# A minibinder against a Paraburkholderia Sel1 repeat family protein

The surface covered by this binder was a mostly helical face of a Sel1 repeat family protein from Paraburkholderia, where nonpolar side chains lay among charged ones. The 91-residue minibinder met it mainly with its first and third helices. All structures and binding outcomes here were computed, and none was measured by experiment.

Target sequence: MRRSETRGLNASVRTKRDPTAALALYDRSIRHGHRHVALLRYMDARDLAAPLTQAHHEYAEKIASSLSATDIERILGQAVDRSRQRQRAASNIHADEAA

Starting binder: MKSLEEKIKEAKEIIKKLYKNEPVSEKAMKEMLEDLEEAIVEAYKKLKKNKKLSPEEFEKKLKKAVALALIEVALHLSEIALEEEAKLKNQ

A model of the two together, with the target as the first chain:
């Protein structure tokens, strides 16, 4: 899969709060075994209410159980930052539409 | 070996650190920290009922439950903080 497609999906998550894009990115991280990125993308998908299956939750639980407290804190901090950035971008879009 | 109380205290400190500069009221923070503790205590009780777990398996499953509880509380607090910020901007 091309790097430009991944950049496009990331932009859709960030600026459009796109749950389908968030799920696709999470699935890609699972396929490639990128454990820390996968957990971060899981939190993005959860935050955007993506239609996660039981298998998606079980994978995230497995990854979370393998991480140190320091890694958990770091990933949570990254997820919190990304959630705030998405909300700011959405607020700007809504303000433009209202104008 | 860390006690359940020490594990809960450490988890609460992680959440407090993540949100110390966010618009979360003291009341909301207290409620979410209580929910965090409750989730960890309930997981501990459930794991204690399974007498087939080795000490290593018990600790691994408890660590998993603590990590998951932290994730859930962080998602909730982020939503609360954004809602509070939006209310302030609308006034």
């Amino acid at each position: 899969m091309r790097r430009s497609e991944t950049r496009g999906l990331n932009a859709s998550v960030r600026t459009k709060r796109d749950p389908t894009a968030a799920l696709a990115l999470y699935d890609r991280s699972i396929r490639h075994g990128h454990r820390h990125v996968a957990l971060l993308r899981y939190m993005d998908a959860r935050d955007l209410a993506a239609p996660l299956t039981q298998a998606h939750h079980e994978y995230a639980e497995k990854i979370a159980s393998s991480l140190s407290a320091t890694d958990i804190e770091r990933i949570l901090g990254q997820a919190v930052d990304r959630s705030r950035q998405r909300q700011r971008a959405a607020s700007n879009i809504h303000a433009d539409e209202a104008a | 070996m860390k006690s359940l109380e020490e594990k809960i205290k450490e988890a609460k400190e992680i959440i407090k650190k993540l949100y110390k500069n966010e618009p979360v009221s003291e009341k909301a923070m207290k409620e979410m920290l209580e929910d965090l503790e409750e989730a960890i205590v309930e997981a501990y009780k459930k794991l204690k009922k399974n007498k087939k777990l080795s000490p290593e398996e018990f600790e691994k499953k408890l660590k998993k439950a603590v990590a998951l509880a932290l994730i859930e509380v962080a998602l909730h607090l982020s939503e609360i903080a954004l809602e509070e910020e939006a209310k302030l901007k609308n006034q």

Each step made one substitution in the working design, the best binder up to that point, and was judged against it.

## Helix 1 at target L76

The first step was L18V, and the predicted verdict was a large improvement. The leucine had rested on target L76, whereas valine touched both L76 and V80. Elsewhere, binder E22, L70 and I71 picked up contacts with target V80, I72 and L39, respectively. The shorter side chain probably let the helices settle more closely, and this variant became the working design.

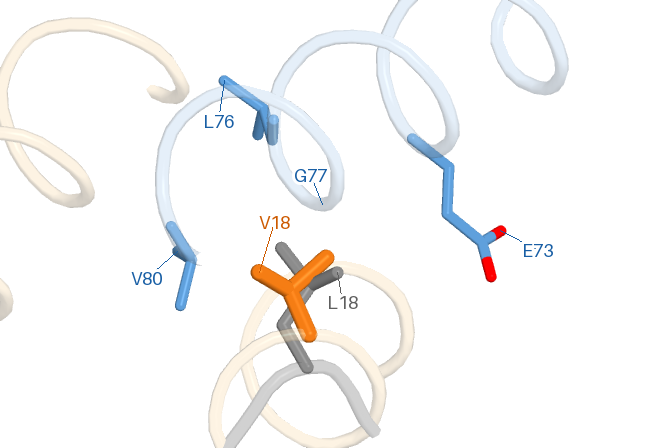
Binder L18V near target E73, L76, G77 and V80, with the old side chain in gray, the new one in orange and target residues in blue. Here and below, any dashes link polar atoms that lie close in one sampled model; the text follows the consensus of the predictions, so the two can differ.

With V18R, predicted binding went steeply downward. Valine had sat against target L76 and V80, but the arginine variant could not be placed on the target with any confidence. A long, charged side chain presumably suited that nonpolar patch poorly, and valine stayed.

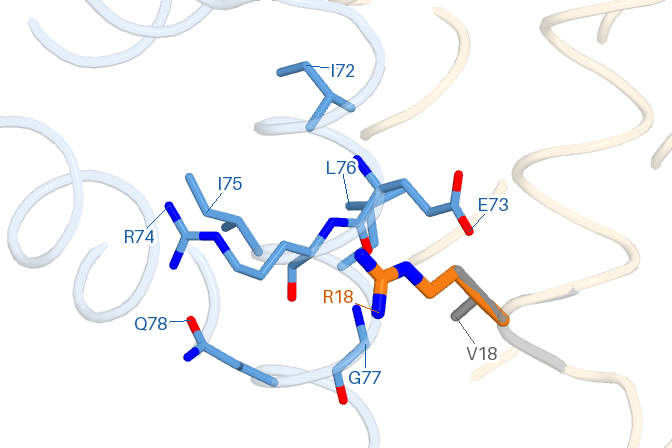
Binder V18R, laid onto the earlier design's pose, beside target residues I72 through Q78.

## The target-facing sides of helices 1 and 3

The A67I variant was predicted to bind worse. On helix 3, the alanine had touched target A64, and isoleucine reached I72 as well, but binder L70 and I71 lost their contacts with target I72 and L39. The extra bulk may have propped the helix away from the surface, so alanine was retained.

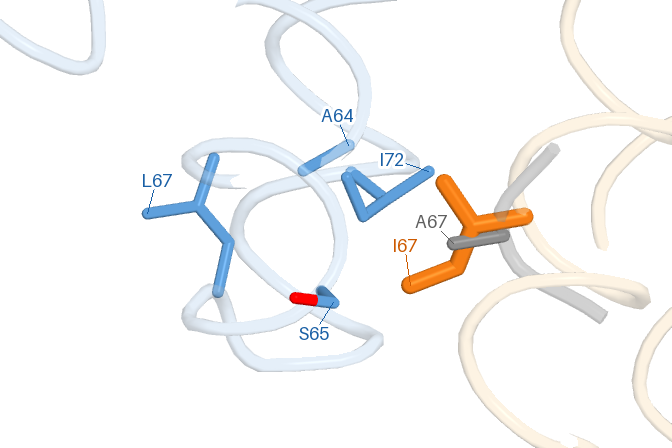
Binder A67I with target A64, S65, L67 and I72.

For S78Y, expected binding was far weaker than the working design's. The serine, farther along helix 3, had only grazed target V80. Tyrosine lay against V80, S83 and R84, hydrogen bonding to S83 and to the backbone of both S83 and R84. At the other end, however, binder K63 lost its hydrogen bond to the backbone of target L67, and the L70 and I71 contacts with I72 and L39 disappeared. Accommodating the ring seemed to shift the whole helix, and it was not kept.

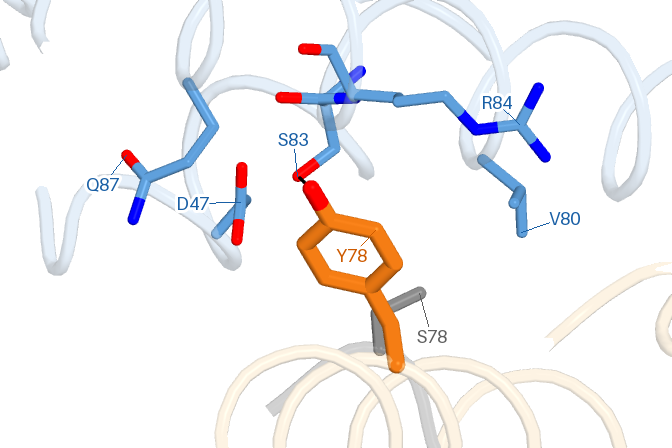
Binder S78Y with target D47, V80, S83, R84 and Q87.

Modelling suggested that I14L hindered recognition of the target. Either isomer on helix 1 leaned on target E73, and the only contact lost was between binder L70 and target I72. That offered little explanation, though the different branching may have mattered. Isoleucine remained.

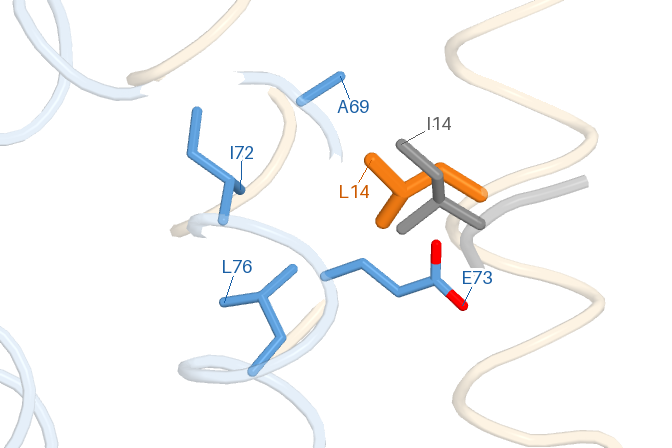
Binder I14L with target A69, I72, E73 and L76.

With A67S, the binder was predicted to hold the target about as firmly. Serine touched target A64 just as alanine had. Taken with the isoleucine result, this suggested that small size mattered more here than polarity. The working design kept its alanine.

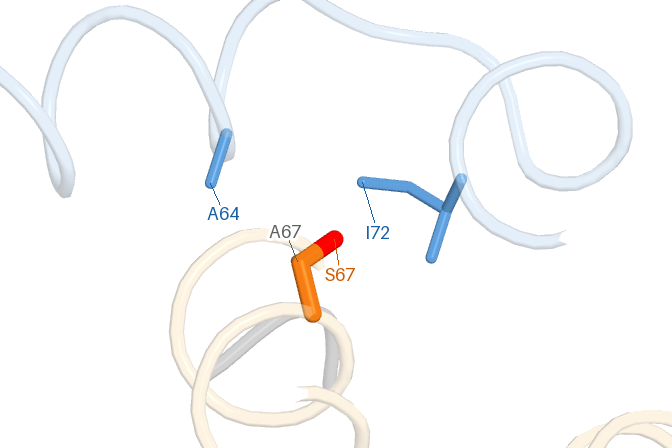
Binder A67S with target A64 and I72.

The computed verdict on V18I was that binding worsened. Isoleucine preserved valine's contacts with target L76 and V80 and added G77, but binder L70, I71 and A74 came away from target I72, L39 and L76, respectively. Since both leucine and isoleucine trailed valine, even one extra carbon appeared to be too much here, and valine stayed.

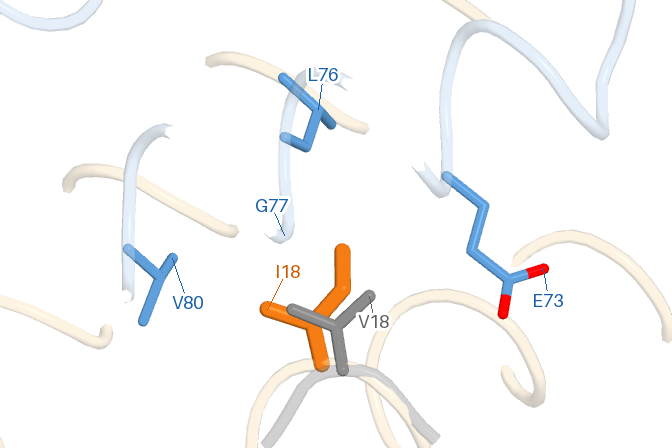
Binder V18I with target E73, L76, G77 and V80.

## The central patch and its polar surroundings

K64R sent predicted binding downward. Lysine, early in helix 3, had lain against target E61 and S65 and formed a salt bridge with E61. Arginine did the same, so the contacts did not account for the decline. Lysine was retained.

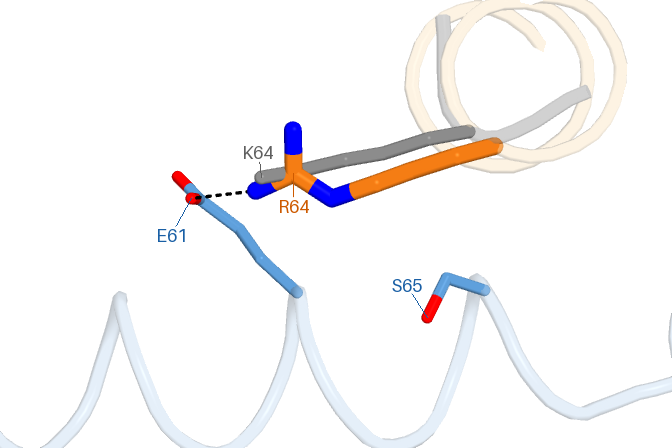
Binder K64R with target E61 and S65.

The L75Q variant was expected to bind far worse. In the middle of helix 3, leucine had packed against target M43 and R46. Glutamine still touched R46 but exchanged the M43 packing for a hydrogen bond to its backbone. Binder I71 also lost target L39 and M43, and L70 lost I72. One hydrogen bond was probably poor compensation for placing a polar amide in this greasy patch, and leucine stayed.

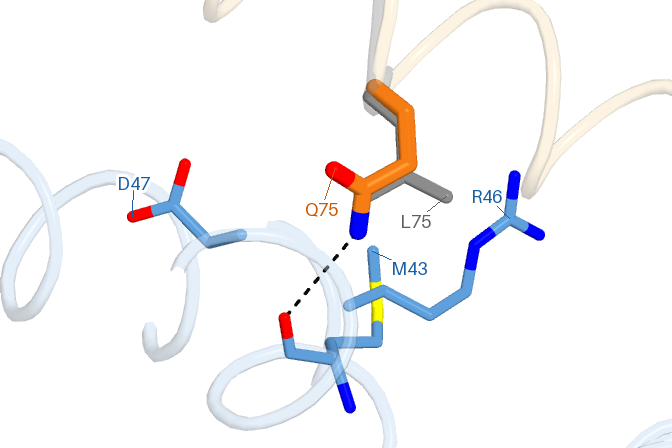
Binder L75Q with target M43, R46 and D47.

For E85Q, expected binding was on par with the working design's. Near the end of helix 3, the glutamate had formed a salt bridge with target R84, while neutral glutamine rested on Q87 instead. The bridge seemed to contribute little, as is common for exposed ion pairs. The substitution was not carried forward.

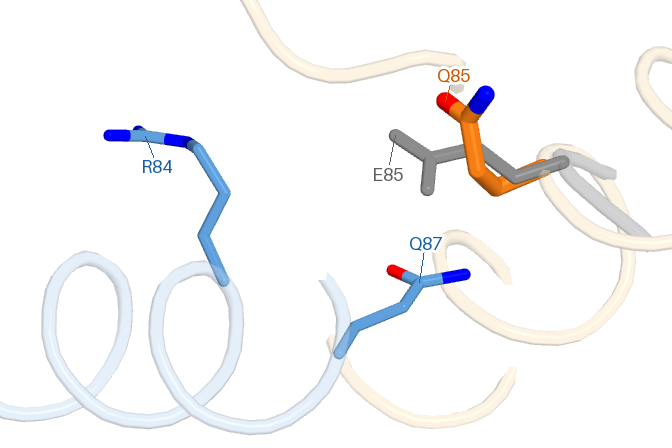
Binder E85Q with target R84 and Q87.

In the model, I71F left recognition essentially unaffected. Isoleucine had contacted target L39 and M43, and the ring extended this to Y42, A60 and A64, while binder L70 and L75 gained target A69 and Y42. Against that, binder K63 lost its backbone hydrogen bond, K64 its salt bridge and A67 its contact with target A64, and binder E72 approached the like-charged target E61. Gains and losses apparently cancelled, and isoleucine remained.

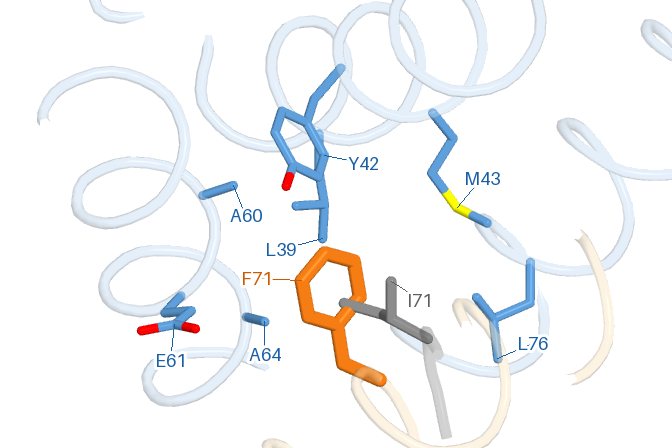
Binder I71F with target L39, Y42, M43, A60, E61, A64 and L76.

With K17N, the predicted grip on the target was about as firm as before. This helix 1 lysine had leaned on target E73, and asparagine hydrogen bonded to it instead. Either polar side chain seemed adequate, and lysine stayed.

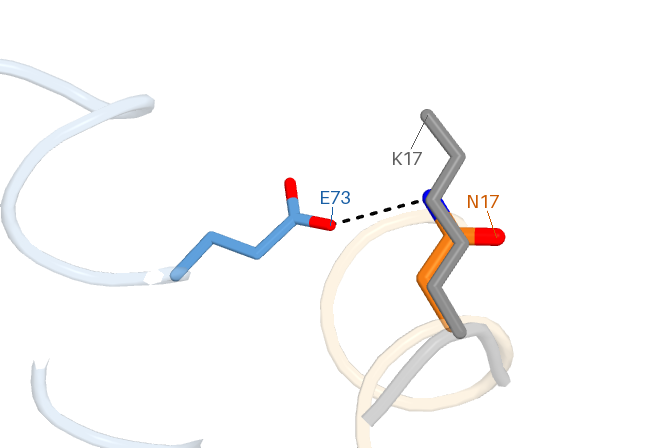
Binder K17N with target E73.

The computed verdict on E85D was that binding held steady. The shorter acid gave up the salt bridge to target R84 and hydrogen bonded to Q87. As with glutamine, the bridge looked dispensable, though the working design kept glutamate.

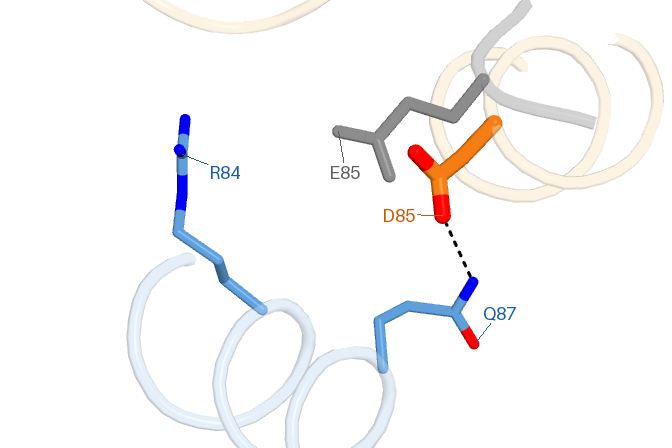
Binder E85D with target R84 and Q87.

For K63I, the predicted direction was downward. The helix 3 lysine had donated a hydrogen bond to the backbone of L67, in a target loop. Isoleucine, with no side-chain donor, merely brushed target S65. The loss of that link was the likely cost, and lysine was kept.

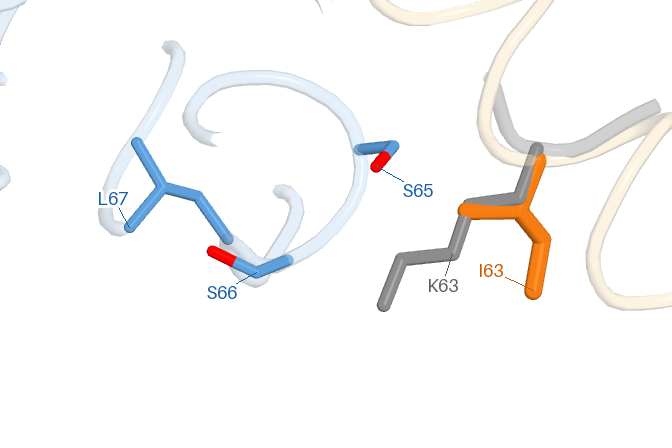
Binder K63I with target S65, S66 and L67.

## Helix 3 between target M43 and S83

The A74F variant was predicted to bind better. Alanine had touched only target L76, whereas phenylalanine spanned M43, D47, L76, A79, V80 and S83, apparently filling a hollow between target helices. Binder S78 also gained hydrogen bonds to target D47 and S83. These gains seemed to outweigh binder L70, I71 and L75 losing target I72, L39 and M43, respectively, and binder E22 nearing the like-charged target D81. This variant became the working design.

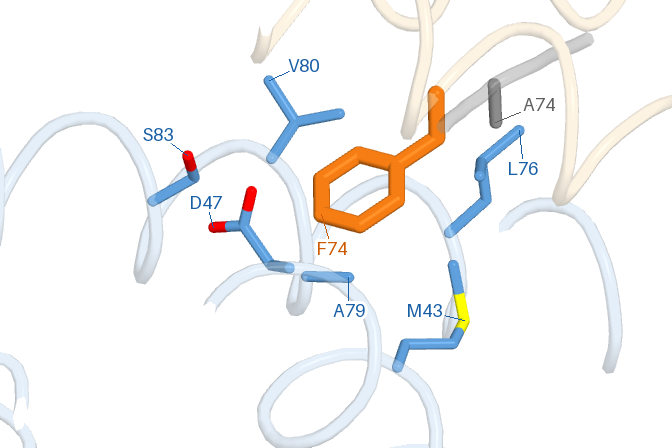
Binder A74F with target M43, D47, L76, A79, V80 and S83.

For E72D, expected binding was comparable to the working design's. Glutamate had formed a salt bridge with target R46, which the shorter aspartate hardly reached. This ion pair, too, appeared to add little, and the substitution was not adopted.

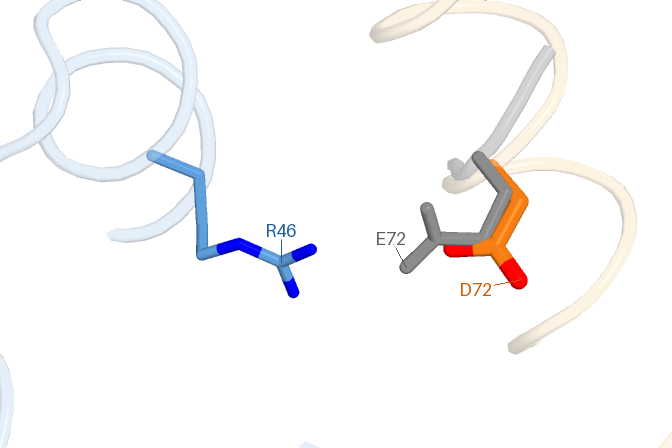
Binder E72D with target R46.

## The complete interface

The best design overall carried L18V and A74F. It was predicted to bind far better than the starting binder, with a confidently modelled interface.

Final binder: MKSLEEKIKEAKEIIKKVYKNEPVSEKAMKEMLEDLEEAIVEAYKKLKKNKKLSPEEFEKKLKKAVALALIEVFLHLSEIALEEEAKLKNQ

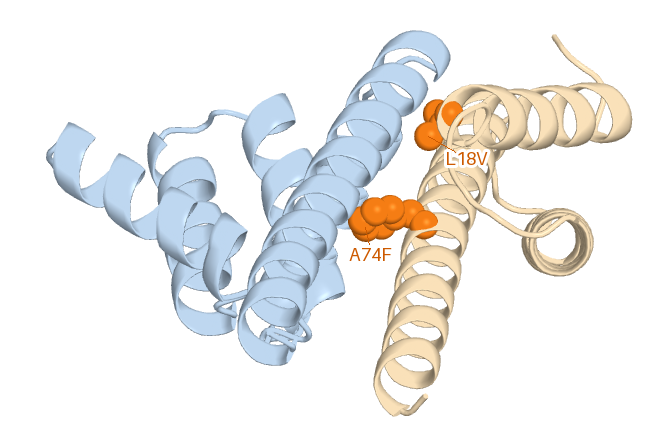
The whole final complex, with the target in pale blue, the binder in pale orange and the side chains that differ from the start as orange spheres.

The predictions favored nonpolar side chains closely matched to the available space. On the binder, that meant a compact valine at 18 against target L76 and V80, phenylalanine at 74 between target M43 and V80, and leucine at 75, which ended up beside target R46 and D47. They also favored isoleucine at 14, a small residue at 67, serine at 78 for hydrogen bonds to target D47 and S83, and lysines at 63 and 64 near the target's L67 backbone and E61.

Binder positions 17, 71, 72 and 85 tolerated the substitutions tried, and the salt bridges from 72 and 85 appeared optional. The predictions argued against charge or extra length at 18, bulk at 67 or 78, a polar amide at 75, and removing the hydrogen bond donor at 63. Added contacts at one position were a poor guide on their own, because they often came with losses elsewhere along the interface.